# Minibinder mutations against an archaeal SprT-like domain-containing protein

Target sequence: MEQKLQEIFNHYNKKYRLNLKLILNPFTKIGGGAYFTGMTKTITIHLQRLLTYYHNSPTFRKRIGKIDVNILPIFALLHEFKHAIERCKDADEYDYKYFSFTGNYHKNPAELEADAFARKELNKWI

Starting binder sequence: MTVFQKNFPKYRSIWFLLEEIGVSREKASEVMKLVKEQAEKDPSILEKAEKALRKVKENPDAIEETIKELEKDKDISPANLALLKRVLRIIAS

Folding the sequences together gives this model.
Amino acid sequence: MEQKLQEIFNHYNKKYRLNLKLILNPFTKIGGGAYFTGMTKTITIHLQRLLTYYHNSPTFRKRIGKIDVNILPIFALLHEFKHAIERCKDADEYDYKYFSFTGNYHKNPAELEADAFARKELNKWI
Amino acid sequence: MTVFQKNFPKYRSIWFLLEEIGVSREKASEVMKLVKEQAEKDPSILEKAEKALRKVKENPDAIEETIKELEKDKDISPANLALLKRVLRIIAS
């Protein structure tokens, strides 16, 4: 799985010329399963935490649909890549729109757009 | 101009601290919602939240110690203290 994620990351990092970093399975006590960090231009994937989140969040499963646990990390990487792509276009506007949203996290337009990107691009890797 | 628009740079600073700590987007969004709601009532929450999050960034293993320090801070209102404790517990969860 890690080699596959590195291959996919390298493809999109080159395609969009983003100069991102990838961290897999960090040894931190705090952190989610998958996230993009704008300050460090880093995508982080923690495989075990991502799987745990998927099983423990009915709201997440409702949002993304049922997904094979072997495909989930690829979906998550592509989802975070969309955040990176959009923020690199205009960080101030991306942040302003993201933070101005007042509803449930799972209904944030940026999250929904990242899901849509991931669904479309996933077909290229499965 | 809304309270959010006036304070956007401070919200962005808080968000960057949450990112540097490694908080997931979902938890960070929950924290931001709580902070924005309290800032409508008492904008001083923004400075206090930033200071608390900087301490957590410097020592993520000491969240409960950070809570104890906040309980001793005479310049924090009871409402702001309750919010900061809730924020730090979300981060630790």

All structures and effects described here are predictions from a structural model, and none is verified by experiment.

## Helix 1 and the start of helix 2

Together, the binder mutations F4Y, R12L, V23F and R25A likely disfavor complex formation strongly, and the model finds no reliable placement for this mutant. In the starting design, F4 rests on the target's Y96, F99 and S100, R12 forms salt bridges with its D92 and D95, V23 grazes its I30, and R25 lies against its H83 and Y105. Leucine cannot pair with aspartates, which may contribute. The starting design remains the parent sequence.

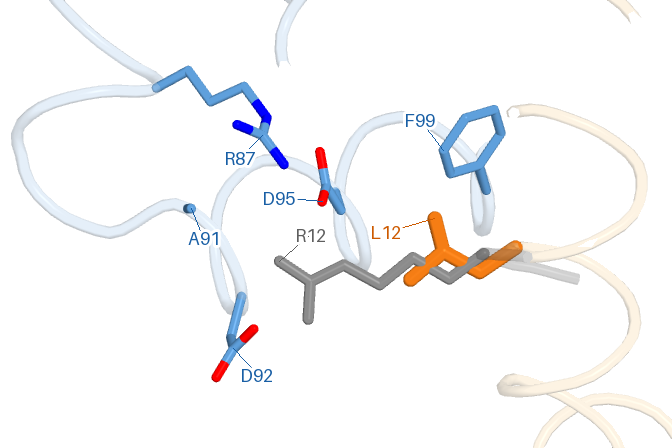
R12L beside target R87, D92, D95 and F99, with the old side chain in gray, the new one in orange and target residues in blue. Here and below, any dashes link polar atoms that lie close in one sampled model; the discussion ignores those that don't recur across predictions.

Against the target, E19V, I21V, R25M and E26L make for a far worse predicted binder, with no dependable bound structure. In the parent, E19 hydrogen-bonds to the target's G38 backbone, E26 to its Y53 and H106, and I21 touches its I30. Valine and leucine side chains cannot form those bonds, and methionine removes R25's charge.

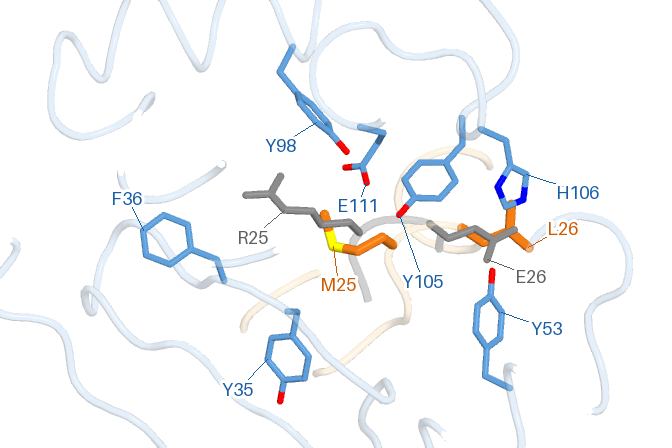
R25M and E26L with target F36, Y53, Y105 and H106.

Under F16N, E20L, M32L and K33N, the predicted affinity moves upward. On helix 1, N16 keeps phenylalanine's contact with the target's M39, and L20 joins it where glutamate had no stable partner. On helix 2, L32 gains a contact with target F99, while N33 trades a glancing touch on target T102 for a hydrogen bond to the G103 backbone. The binder's G22 also gains a backbone bond to target G32. Leucines against nonpolar side chains plausibly help, though no mutation is isolated. This mutant becomes the parent sequence.

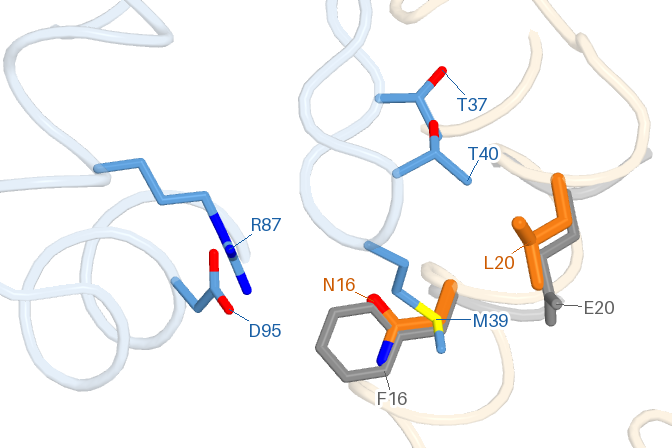
F16N and E20L around target T37, M39 and T40.

With I21V, S29A, L32N and N33H, the binder appears in the model to bind less tightly. V21 and A29 still touch the target's I30 and Y105, respectively. N32 swaps packing against target F99 for a bond to its backbone, and H33 loses the bond to target G103. Either change could explain the decline, and the parent is kept.

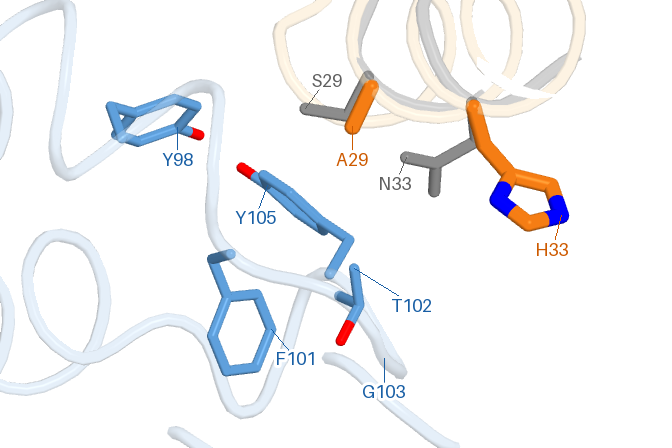
S29A and N33H near target T102, G103 and Y105.

## The face around target Y96 and F99

Q5E, Y11I, L70V and L83V likely favor complex formation. E5 retains glutamine's hydrogen bond to the target's Y96, possibly as a stronger, charged acceptor. I11 settles against target F99, where tyrosine made no lasting contact. Positions 70 and 83, in binder helices 4 and 5, have no stable target contact before or after, and the binder's I91 leaves target I30. Added nonpolar cover for F99 is one possible source of the gain. All four mutations enter the parent sequence.

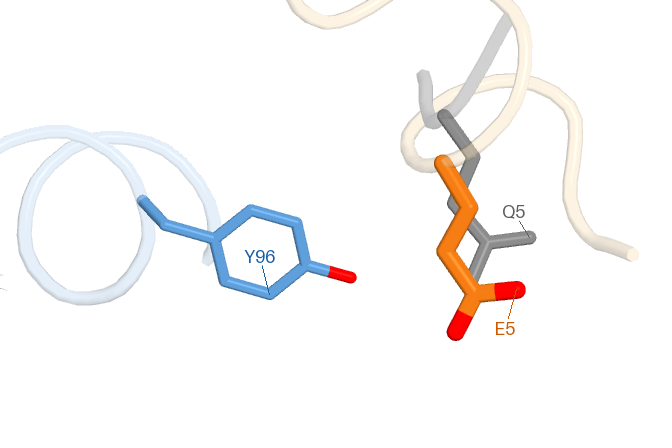
Q5E next to target Y96.

F4W, G22D, E26Q and K36R make for a much worse binder in the prediction. W4 packs against the target's F99 and bonds to its backbone, but gives up Y96 and S100. In the binder's loop, D22 keeps its backbone bond to target G31 and adds contacts with I30 and Y35. Q26 holds target Y53 but loses H106, and R36 shifts a backbone bond from target F101 to S100. The binder's N33 also releases target G103. The new contacts apparently fail to replace the old.

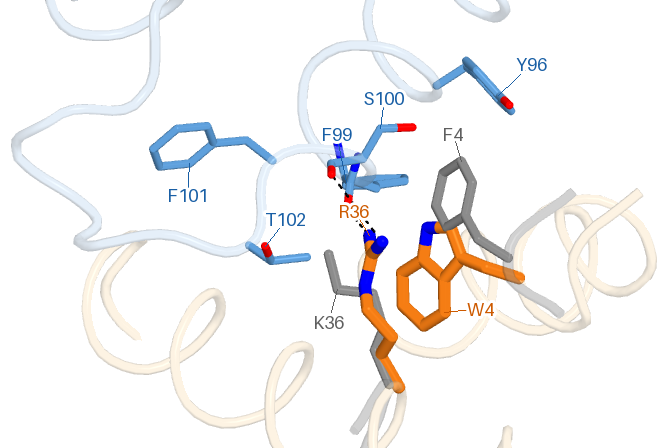
K36R and F4W along target Y96, F99, S100, F101 and T102.

Under F4T, R12L, E19F and I21L, the computed affinity moves sharply downward, and no trustworthy complex emerges. Threonine is too small to reproduce F4's aromatic packing, L12 cannot form salt bridges with the target's D92 and D95, and F19 has no side-chain acceptor for its G38 backbone. I21 only brushes target I30 in this parent, so it has less to lose.

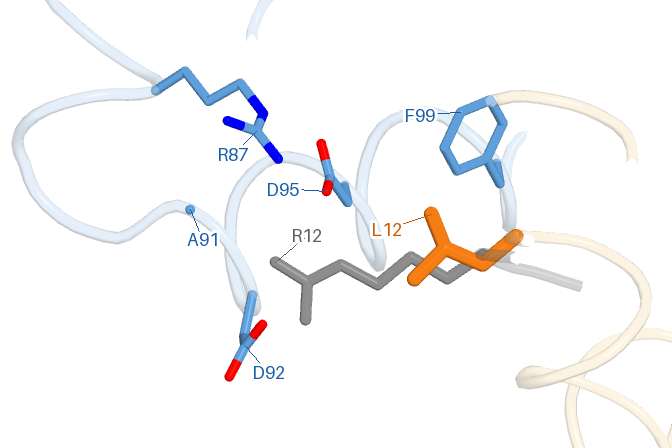
R12L facing target R87, D92, D95 and F99.

## The target's 30s stretch and acidic patch

With E19K, G22M, S29A and K36R, the modelled binder appears to bind far less tightly. K19 leaves the target's T37 and G38 for Y35; lysine cannot accept a backbone hydrogen bond as glutamate can. M22 adds packing on target T28 and Y35 and a backbone bond to G32, and A29 stays on target Y105. R36 loses the bond to target F101, and the binder's I11 comes off F99. Extra loop contacts again seem not to compensate.

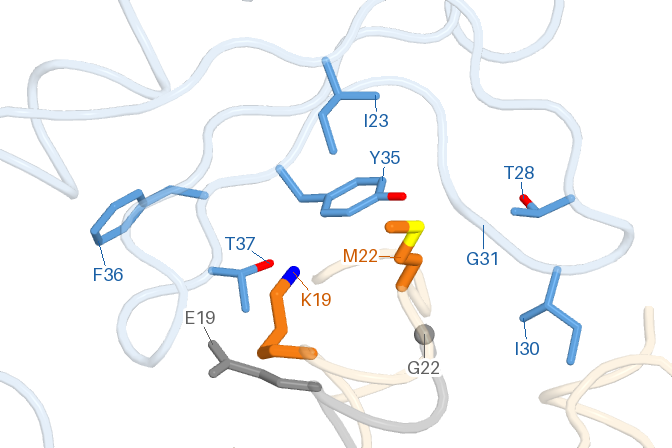
G22M and E19K near target T28, G31, Y35 and T37.

R12H, E26L, L32W and N33L likely weigh heavily against complex formation, leaving the binder's position unresolved. Histidine is shorter than arginine and mostly neutral, so it probably pairs poorly with the target's D92 and D95. Leucines cannot make the side-chain bonds of E26 to target Y53 and H106 or of N33 to target G103. Tryptophan adds considerable bulk where L32 meets target F99.

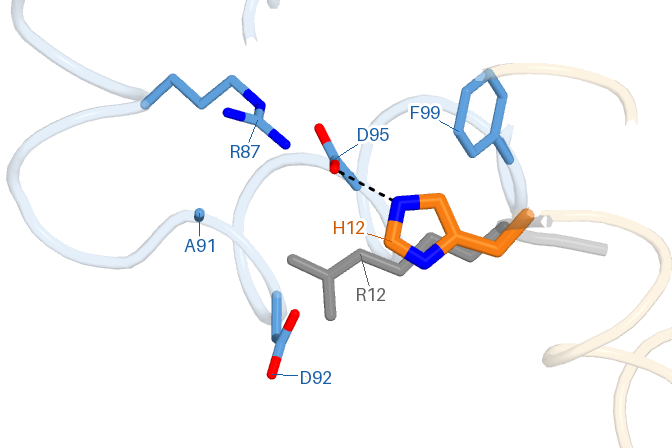
R12H with target R87, D92, D95 and F99.

R12K, E19N, R25I and K36R make for a far worse predicted binder, again without a reliable bound structure. K12 keeps the charge facing the target's aspartates, and R36 keeps the charge beside its F99 and F101, but both change shape. N19 shortens the reach toward target G38. In this parent R25 bonds to the target's F36 backbone, which isoleucine's side chain cannot do. The mutant cannot show whether lysine alone would serve at position 12.

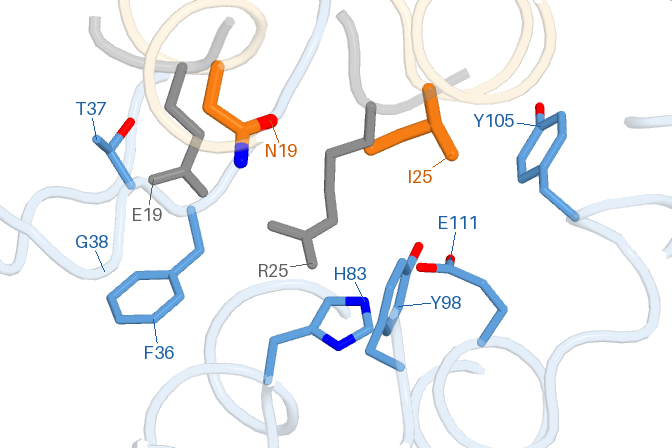
R25I and E19N near target F36, T37, G38 and Y105.

Under F4L, W15E, E19R and L20I, the expected affinity moves steeply downward. L4 and I20 keep their predecessors' partners. E15 still touches the target's F99 but loses Y98, replacing a broad ring with a charge beside aromatic residues. R19 contacts target Y35 and T37, bonding to T37 through its own backbone, but loses the G38 bond. The binder's N33 and K36 also release target G103 and F101. Positions 15 and 19 are the likelier causes.

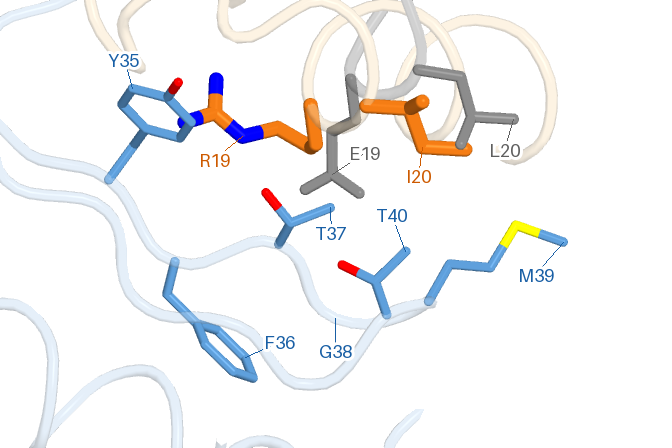
E19R and L20I along target Y35, T37, G38 and M39.

## Target M39 and the Y105 region

With T2S, N16D, L34M and E40K, the binder is predicted to bind less tightly. Binder positions 2, 34 and 40 have no persistent target contact in either form, and D16 touches the target's M39 as asparagine does. Elsewhere, the binder's E26 gains packing on target H106 while N33 loses its bond to G103. That loss may matter, but the contacts do not clearly explain the result.

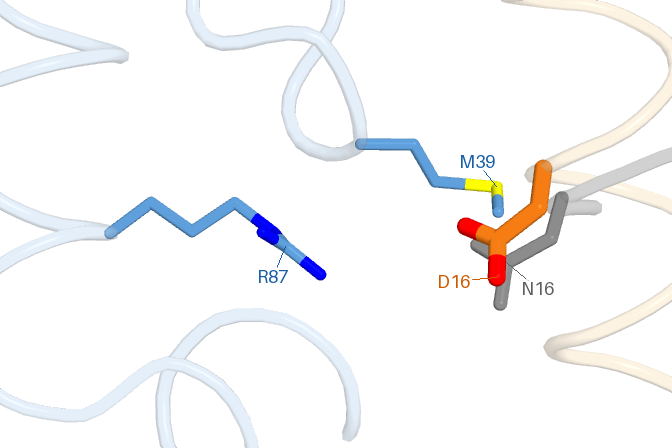
N16D beside target M39 and R87.

E5G, R12F, E19K and R25E likely disfavor complex formation by a wide margin, and the model cannot place the binder with confidence. Glycine removes the side chain that bonds to the target's Y96, and phenylalanine removes the charge facing its D92 and D95. The other two mutations reverse charges that meet the target's backbone at G38 and F36, probably mismatching hydrogen-bond donors and acceptors.

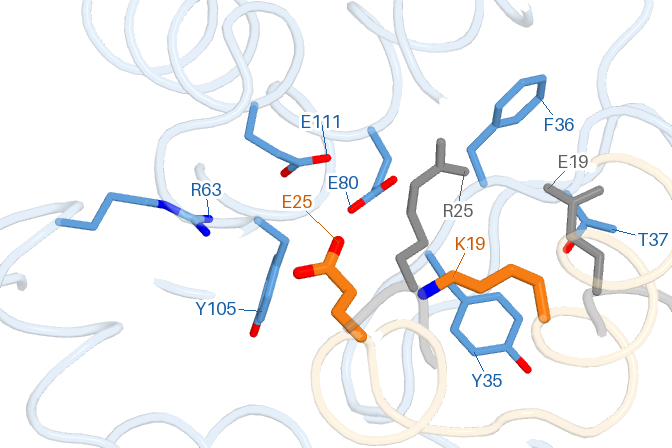
R25E and E19K with target F36, T37, Y105 and E111.

Against the target, N16F, R25A, E26Y and L32W make for a much poorer computed binder with no settled binding mode. F16 restores the starting residue beside the target's M39. Alanine removes the side chain with which R25 reaches target F36 and Y105. Large rings replace E26, the partner of target Y53 and H106, and L32, next to target F99, so crowding may add to the lost hydrogen bonds.

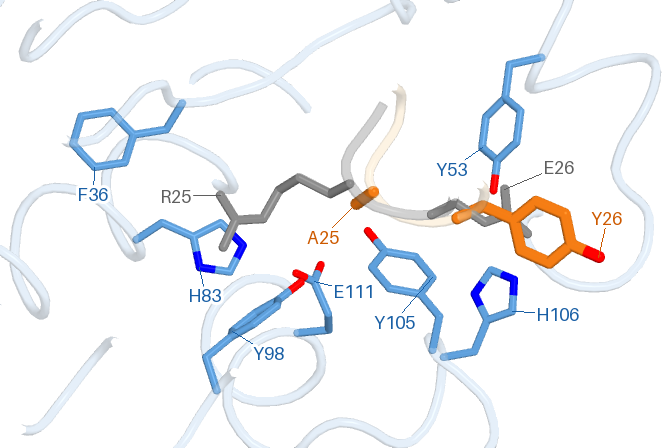
R25A and E26Y among target F36, Y53, Y105 and H106.

Under E5Q, L20E, L32M and N33K, all returns to starting residues, the predicted affinity moves far downward. Q5 still bonds to the target's Y96. However, E20 only skims target T37 and M39, M32 no longer holds F99, and K33 brushes T102 instead of bonding to G103. This supports a joint contribution from L20, L32 and N33 without separating them.

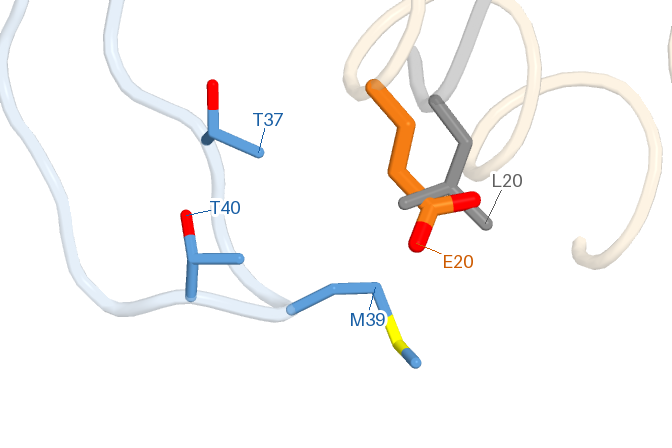
L20E next to target T37, M39 and T40.

With I11V, E19H, L20A and E26L, the binder appears in the model to bind much less tightly, and its placement is uncertain. V11 and A20 offer less nonpolar surface to the target's F99 and M39. H19 and L26 remove the carboxylates that bond to target G38, Y53 and H106, so both packing and polar contacts probably suffer.

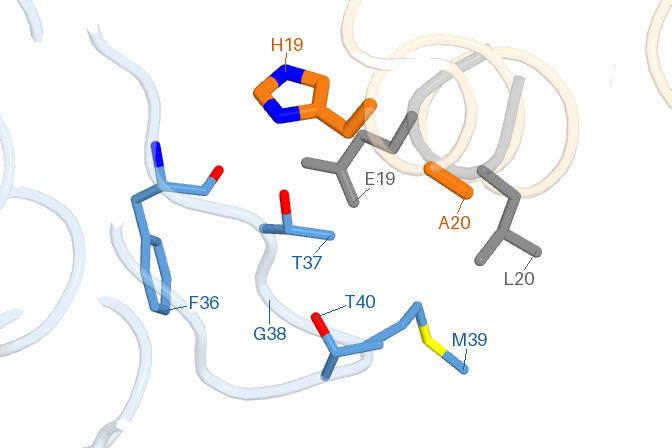
E19H and L20A near target T37, G38 and M39.

F4T, L20I, E26D and K36Y likely disfavor complex formation. T4 keeps only a faint touch on the target's Y96, although the neighboring binder residue V3 picks up Y96 and F99. I20 stays on target M39. The shorter D26 holds target Y53 and Y105 but misses H106. Y36 bonds to target F99 and packs on T102 but loses F101, and the binder's L32 leaves F99. V3's new contacts may partly offset these losses, but the parent is kept.

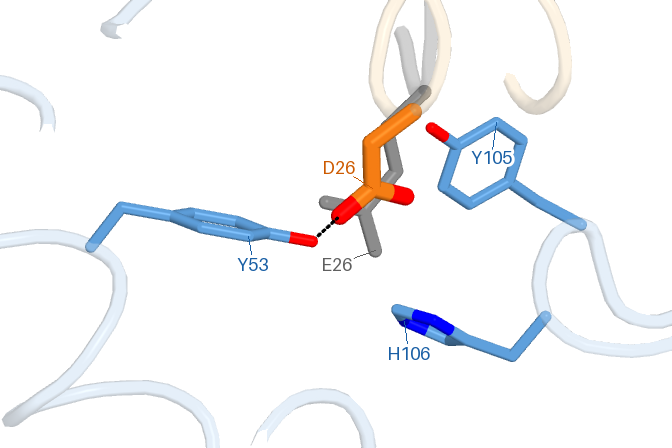
E26D with target Y53, Y105 and H106.

## What the target wants from a binder

The best design carries Q5E, Y11I, F16N, E20L, M32L, K33N, L70V and L83V. It has a confidently modelled interface and is predicted to bind far better than the starting design.

Final binder sequence: MTVFEKNFPKIRSIWNLLELIGVSREKASEVLNLVKEQAEKDPSILEKAEKALRKVKENPDAIEETIKEVEKDKDISPANLAVLKRVLRIIAS

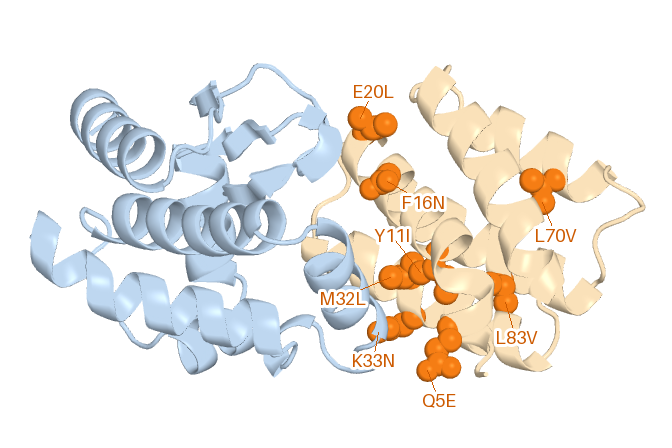
The final complex, with the target in pale blue, the binder in pale orange and side chains that differ from the start as orange spheres.

The predictions favor nonpolar cover for the target's Y96, Y98 and F99, supplied by the binder's F4, F8, I11, W15 and L32. They also favor leucine at binder position 20, which meets target M39 alongside N16.

Around this packing, the favored polar residues have specific partners. Binder R12 pairs with target D92 and D95, despite the nearby like charge of R87. Binder E5 bonds to target Y96, and E26 is long enough to reach both Y53 and H106. Exposed target backbone is met by the binder's E19 at G38, G22 at G31, R25 at F36, N33 at G103, and K36 at F99 and F101. Binder R25, E26 and S29 also lie against target Y105.

The predictions argue against removing or reversing the charges at binder positions 12, 19, 25 and 26, putting polar residues at 15, 20 or 32, or enlarging G22. Even conservative swaps such as E26D and K36R lose a backbone or side-chain partner in the modelled complexes. Because every mutant changes several residues together, these preferences remain inferences about each position.